# An antibody Fv against a type six secretion immunity protein

## The starting interface

The target is a type six secretion immunity 3 domain-containing protein from Alphaproteobacteria.

Target sequence: MVKWLKIFPLLVPFILASCNAEQQRVIEMKTEVVDGLQFGVPEGRKVETGADHILLLPEQALREVDEIAIWTTAPQPVAGGVDTEGTDPAPHTLTTVEGGMGGPEYTLTIPKQIADRQAYVRAYIQSEGGTPAFDEAWQVWESLAAEK

Starting Fv: VH: QVQLVQSGAEVKKPGSSVKVSCKASGGTFSNYAFSWVRQAPGQGLEWMGWINPISGKPNYAQKFQGRVIITADESSNTAYMELNSLKSEDTAVYYCAKPNSGDGSDSSYHYSYAKAIWGQGTMVTVSS VL: DIVLTQTPLSLPVSLGDQASISCRSSQSDPVFPSLNIVHWYLQKPGQSPKLLIYKTSNRQSGVPDRFSGSGSGTDFTLKISRVEAEDLGVYFCSQKQGFGYVTFGAGTKLELK

Computed backbone of the complex, before any changes:
């Protein structure tokens, strides 16, 4: 059983379609395949797998988005937060908790239908202030597809 | 460098109230929450609650709900913890703590709440 | 809610001994699997707690290399390879418990025999 397959690195730039798209940095990604799913792993992240999830974890600090996970089952609700639903660029839930000792915390949950499977990209930011930017998570979500 | 300076020690009678202050000063301030933690003599740390000084909305540990009032004055970057209906069991050192946005040497992506800045502590003694 | 259980509560040692302190969480974090981590603090008498180890195994700046942390899932360990007099005090583990909350263990007193 191959745990995961390293494919010859192919840089697939993602471009966010927005009013400020020319100012967005294109995130370099490497394609990985796990459990019949194909997705981009942003540079500087490692992959760890569990029974119903795939974690894309920062190898080093200083990333705006901390944990990114691909869930193959509905992930647990985020307790104690306030949910805000959105539809742009796709249906999603943003859960916000005003922080304790750690400051404000944000969780983005983005469902994606992949053939007959329902997957979810979930991402976590703890930020000192300002609007959280989930660009990296959206690009992972865009890249997520069935293995070809 | 941010410092947290708390008000001085207090001796209180049972049934009274105490209000402890915690002022953040020095360096660049953040909007991160002030947390309150207490420690009875010879015992462990007990989290009481926190407040974000911008929203003014506190959150309390269930044990203290109804007895503790946590407030903040955003303009002075000062948080307050008031504990009512004092009992001898409330004798403790009361600490405030505030998230540290990192010192750069450890390069943490999260604001490391593990690396919180602690005040010096305020001894509150409840006795007849 | 997650409870952190430290063992032992008191650890008598001689200087130069190796010491080992356990912290066990009552459950894994089901929301963020990568947050099954603990932080370790030393509190000396009359002082606020000082961070020693963060995210299970990373030494805080200025902490001697005789301190090491390890563990995964629900089981975590702090080790001191050679206890020195300055290491005496009470050790606490802590863990993020959902959003906005931090839980502390009851503490382990490292003391001379």
């Amino acid at each position: 059983m191959v745990k995961w397959l390293k494919i010859f690195p192919l840089l697939v730039p993602f471009i966010l379609a927005s009013c400020n798209a020319e100012q967005q940095r294109v995130i370099e990604m490497k394609t990985e395949v796990v459990d019949g799913l194909q997705f981009g792993v942003p540079e500087g992240r490692k992959v760890e797998t569990g029974a119903d999830h795939i974690l894309l974890l920062p190898e080093q600090a200083l990333r705006e988005v901390d944990e990114i996970a691909i869930w193959t089952t509905a992930p647990q609700p985020v307790a104690g937060g306030v949910d805000t639903e959105g539809t742009d660029p796709a249906p999603h839930t943003l859960t916000t908790v005003e922080g304790g000792m750690g400051g404000p915390e944000y969780t983005l949950t983005i469902p994606k239908q992949i053939a007959d499977r329902q997957a979810y990209v979930r991402a976590y930011i703890q930020s000192e202030g300002g609007t959280p930017a989930f660009d990296e998570a959206w690009q992972v979500w865009e890249s997520l597809a069935a293995e070809k | 460098q941010v410092q947290l300076v708390q008000s001085g020690a207090e001796v209180k009678k049972p049934g009274s109230s105490v209000k402890v202050s915690c002022k953040a000063s020095g360096g660049t301030f953040s909007n991160y929450a002030f947390s309150w933690v207490r420690q009875a003599p010879g015992q462990g740390l007990e989290w009481m609650g926190w407040i974000n000084p911008i929203s003014g909305k506190p959150n309390y540990a269930q044990k203290f709900q109804g007895r503790v009032i946590i407030t903040a004055d955003e303009s002075s970057n000062t948080a307050y913890m008031e504990l009512n209906s004092l009992k001898s069991e409330d004798t403790a050192v009361y600490y405030c703590a505030k998230p540290n946005s990192g010192d750069g040497s450890d390069s943490s992506y999260h604001y490391s709440y593990a690396k919180a800045i602690w005040g010096q502590g305020t001894m509150v003694t409840v006795s007849s | 809610d997650i409870v952190l259980t430290q063992t032992p509560l008191s650890l008598p040692v001689s200087l130069g001994d190796q010491a080992s302190i356990s912290c066990r969480s009552s459950q894994s974090d089901p929301v963020f699997p990568s947050l099954n981590i603990v932080h370790w603090y030393l509190q000396k008498p009359g002082q606020s707690p000082k961070l020693l180890i963060y995210k299970t195994s990373n030494r805080q700046s200025g902490v001697p290399d005789r301190f090491s942390g390890s563990g995964s899932g629900t089981d975590f360990t702090l080790k001191i390879s050679r206890v020195e007099a300055e290491d005496l005090g009470v050790y606490f583990c802590s863990q993020k418990q959902g959003f906005g909350y931090v839980t502390f263990g009851a503490g382990t007193k490292l003391e001379l025999k």

Numbering runs sequentially along each chain. All structures and binding effects here are computed estimates awaiting experimental confirmation.

The heavy chain gathers around the target loop bearing M101. Light-chain CDR-L1 lies across the target's strands, with S34 hydrogen-bonded to target E67, while light-chain K96 forms a salt bridge with target E105. Each round mutates the running best, initially this design.

## The CDR3 loops and their neighbours

Q: In round 1, is the variant with heavy-chain Y109L and light-chain V31D a stronger predicted binder than the running best?

A: No, weaker. Y109 in CDR-H3 rests against target L62, and V31 in CDR-L1 grazes a patch including target W71 and V78. The variant has no reliable pose, so contacts cannot show which mutation is responsible.

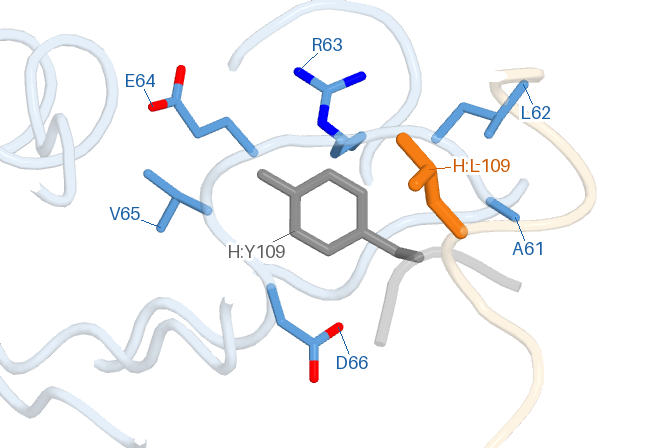
Heavy-chain Y109L overlaid on the earlier pose near target L62, with the old side chain gray, the new one orange and target residues blue. Each close-up shows one of several predicted models, with close polar atoms joined by dashes; the text counts only contacts that most of the models share.

Q: With light-chain K96R and G98Y in round 2, does the binder hold on as well as before?

A: Yes, and even better, the prediction says. In CDR-L3, R96 keeps the salt bridge to target E105 and also reaches E64, plausibly because arginine's broad charged tip suits this acidic pair. Neither G98 nor Y98 makes steady contact. The pose also shifts, with heavy-chain A33 replacing S35 as hydrogen-bond partner to target M101, so credit is uncertain. Both mutations carry forward.

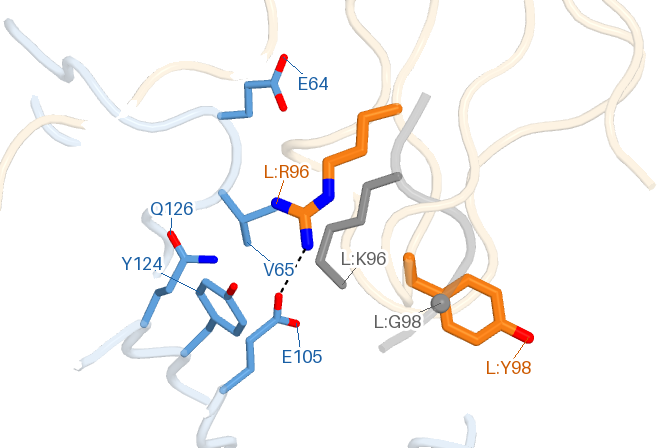
Light-chain K96R and G98Y with target E64, E105 and Y124.

## CDR-L1 and the target's strands

Q: For round 3, how do light-chain P33N and S34R affect affinity?

A: Predicted affinity drops sharply. P33 nestles against target H53, L55 and W71, while S34 bonds to E67 through both backbone and side chain. No dependable pose remains. Losing proline's rigidity or crowding the serine site could each explain it.

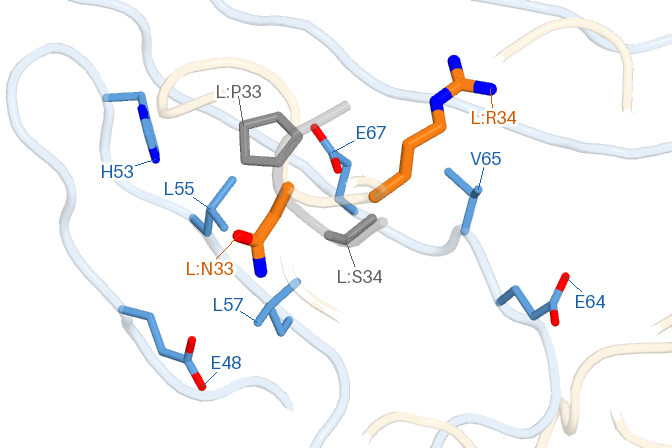
Light-chain P33N and S34R overlaid on the earlier pose near target H53, L55 and E67.

Q: Would you expect light-chain L35Y, in round 4, to loosen the hold?

A: Yes, the modelled hold loosens greatly. L35 lies against target E64 and V65, whereas the tyrosine variant finds no convincing placement. The larger ring probably does not fit.

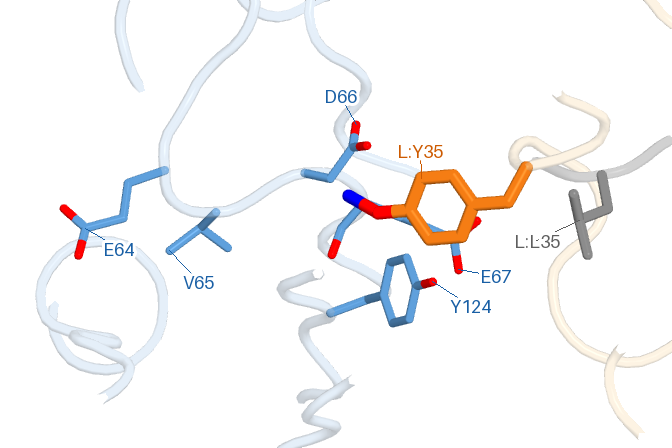
Light-chain L35Y near target E64 and V65.

Q: If round 5 makes light-chain H39L and R96K, do we lose affinity?

A: Yes, computed affinity falls steeply, and the pose becomes uncertain. H39 hydrogen-bonds to target E64, which leucine's side chain cannot do, and lysine may give up R96's reach to that same glutamate. Neither effect is isolated.

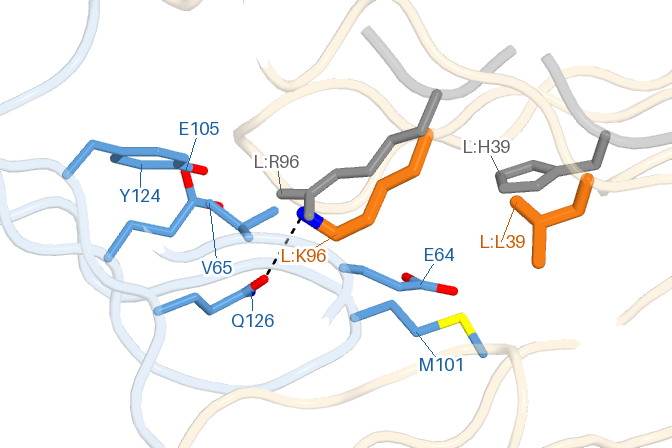
Light-chain H39L and R96K near target E64 and E105.

Q: True or false: with light-chain F32H and S34D in round 6, the binder no longer binds as well as the running best.

A: True, it is predicted to bind far less well, without a settled pose. F32 covers target V65, E67, T107 and Y124. Histidine offers a smaller, more polar ring, and aspartate would replace the serine bonded to target E67 with a like charge.

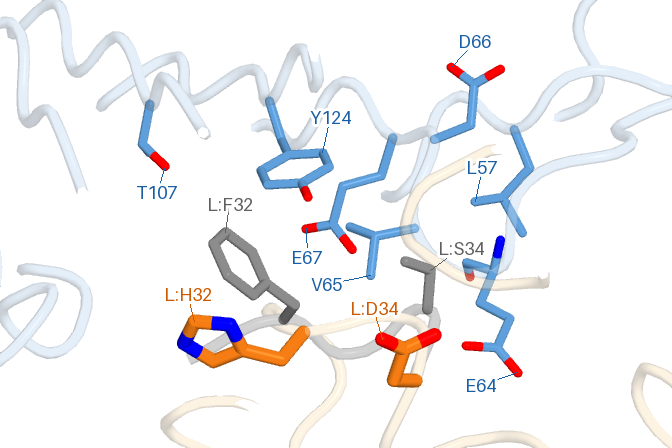
Light-chain F32H and S34D overlaid on the earlier pose near target E67, T107 and Y124.

Q: Do light-chain V31E and F99L, in round 7, give a stronger binder?

A: No, a much weaker one in the model. V31 only skims the target, while F99 in CDR-L3 contacts target A79, G80 and V97. Both variants carrying an acid at position 31 fare poorly, but each has a second mutation, and neither yields a trustworthy pose.

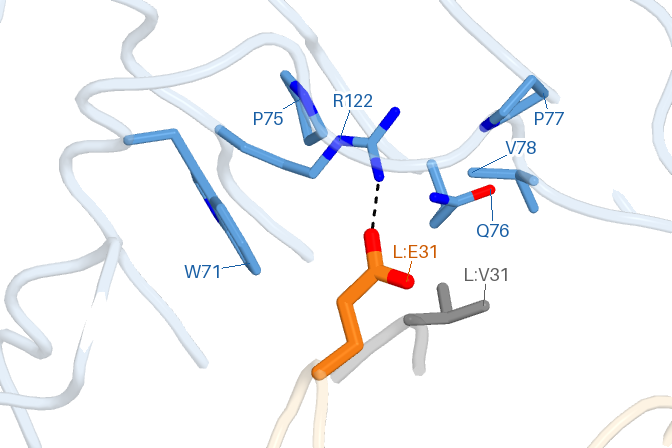
Light-chain V31E near target W71, V78 and R122.

Q: Does round 8's variant, light-chain S34D alone, hold on as well as before?

A: No, its predicted hold is far poorer, with no reliable pose. This mutation therefore suffices without F32H. Charge repulsion may contribute, but since the arginine variant also suffers, the likelier common thread is losing a small hydroxyl that fits target E67.

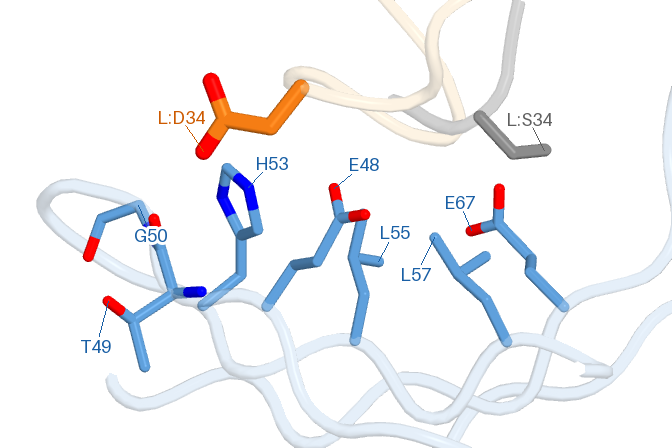
Light-chain S34D overlaid on the earlier pose near target L57 and E67.

## Around the target's glutamates

Q: What does heavy-chain Y113T do to affinity in round 9?

A: Computed affinity increases. Y113 in CDR-H3 contacts only target M101. Threonine keeps that contact and adds backbone and side-chain hydrogen bonds to target E64, suggesting that a short hydroxyl side chain is better placed here. Heavy-chain H110 also gains a bond to target R63. The mutation is kept.

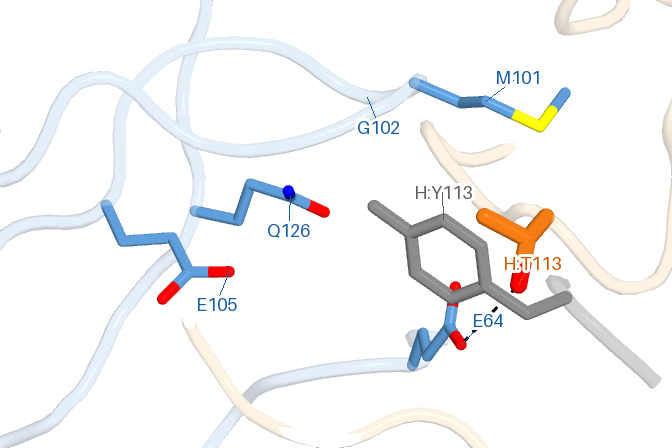
Heavy-chain Y113T with target E64 and M101.

Q: Would you expect light-chain N58V and R96I to loosen the hold in round 10?

A: Yes, it loosens in the model. Position 58 in CDR-L2 just brushes target A61 either way. I96 loses the salt bridge to target E105 and scarcely reaches E64, making the missing positive charge the likelier cause.

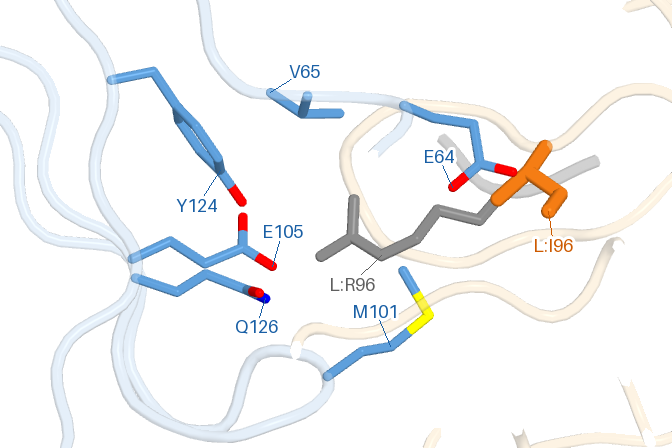
Light-chain R96I near target E64 and E105.

Q: Do we lose affinity with heavy-chain A114T and light-chain S34L in round 11?

A: Yes, predicted affinity falls a long way, leaving no clear pose. A114 in CDR-H3 only grazes target E64, while leucine cannot reproduce S34's side-chain bond to target E67. This fits a need for serine, though A114T may contribute.

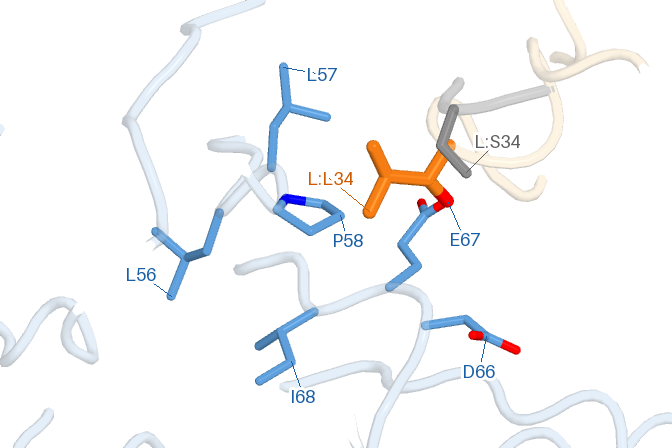
Light-chain S34L near target L57 and E67.

Q: True or false: round 12's heavy-chain Y111L and light-chain F99G leave the binder weaker than the running best.

A: False; it is now predicted to bind better. In CDR-H3, L111 trades tyrosine's contact with target G102 for L62, R63 and E64. G99 gives up the ring's contacts with target A79, G80 and V97 but hydrogen-bonds to E105 through its backbone, perhaps because glycine can approach closely. Heavy-chain S112 also gains a bond to target E64, while H110 loses R63. Both mutations stay, with their separate contributions unknown.

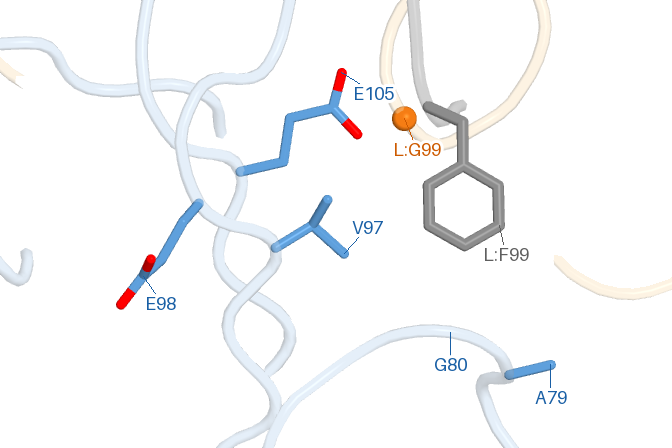
Light-chain F99G near target V97 and E105.

## Packing against the target's loops and strands

Q: Is round 13's heavy-chain S35Q variant a stronger binder?

A: No, it is modelled as weaker. Both side chains touch target M101 from CDR-H1, but heavy-chain Y109 loses target L62 and S112 loses its bond to E64. The longer glutamine may nudge the binder out of position.

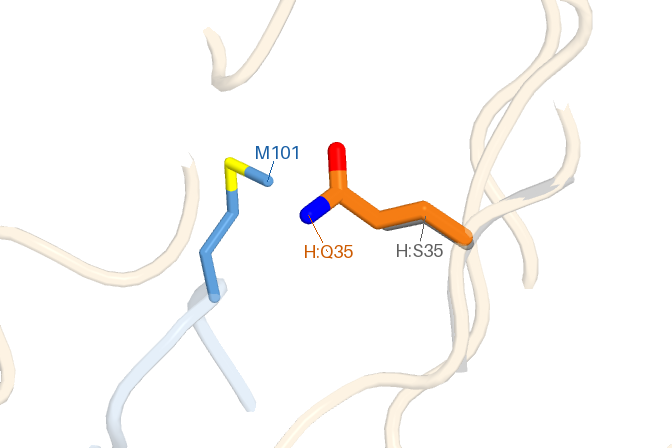
Heavy-chain S35Q beside target M101, with the old binder overlaid on the new pose.

Q: With heavy-chain A114N and light-chain G99R in round 14, is the hold as good as before?

A: No, the computed hold is weaker. N114 loses alanine's faint contact with target E64. R99 touches target V97 but forfeits the backbone bond to E105, and heavy-chain L111 slips off E64. Added bulk at either position could be responsible.

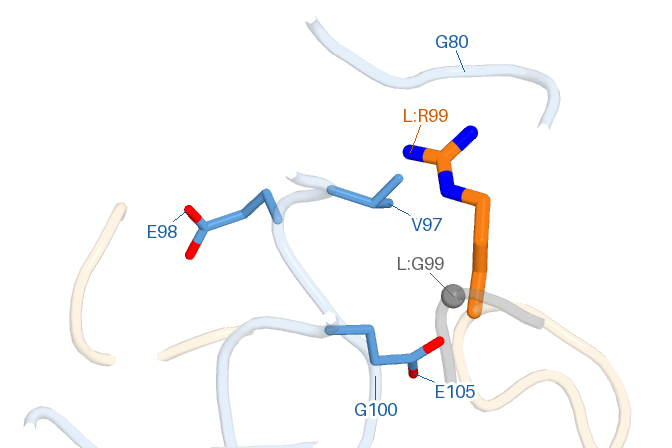
Light-chain G99R near target V97 and E105.

Q: How does light-chain F32Q affect affinity in round 15?

A: Predicted affinity decreases greatly. Glutamine retains target E67 and Y124 but loses V78 and T107. The pose shifts, and heavy-chain contacts with target L62 and E128 go too. As with the histidine variant, this suggests a need for a broad nonpolar ring.

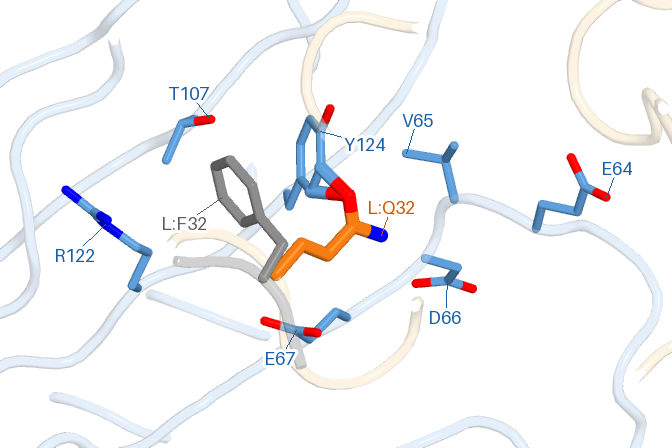
Light-chain F32Q near target E67, T107 and Y124.

## What the target wants

The best design is round 12's, predicted to bind far better than the start. It carries heavy-chain Y111L and Y113T with light-chain K96R, G98Y and F99G.

Final Fv: VH: QVQLVQSGAEVKKPGSSVKVSCKASGGTFSNYAFSWVRQAPGQGLEWMGWINPISGKPNYAQKFQGRVIITADESSNTAYMELNSLKSEDTAVYYCAKPNSGDGSDSSYHLSTAKAIWGQGTMVTVSS VL: DIVLTQTPLSLPVSLGDQASISCRSSQSDPVFPSLNIVHWYLQKPGQSPKLLIYKTSNRQSGVPDRFSGSGSGTDFTLKISRVEAEDLGVYFCSQRQYGGYVTFGAGTKLELK

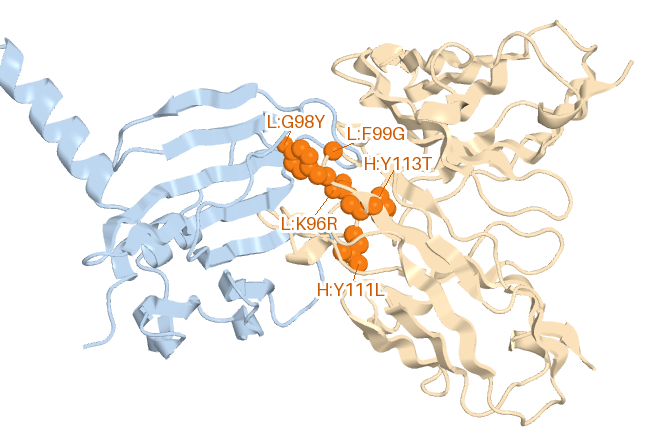
The final complex, with the target pale blue, the binder pale orange and changed side chains as orange spheres.

The predictions favor positive charge and hydrogen-bond donors around the target's glutamates. Light-chain R96 bridges target E64 and E105, heavy-chain S112 and T113 and light-chain H39 bond to E64, and light-chain G99 offers its backbone to E105. Target E67 is best served by the small hydroxyl of light-chain S34.

They also favor well-fitted nonpolar packing: light-chain F32 on target V78, T107 and Y124, light-chain P33 on H53, L55 and W71, and heavy-chain L111 on L62. Light-chain Y98 now covers target V78, V97 and Y124, which F99 touched at the start.

The clearest things to avoid are replacing light-chain S34, making light-chain F32 polar, and enlarging light-chain L35 or heavy-chain S35. Paired mutations also argue, less firmly, against removing the charge at light-chain 96 or placing an acid at light-chain 31.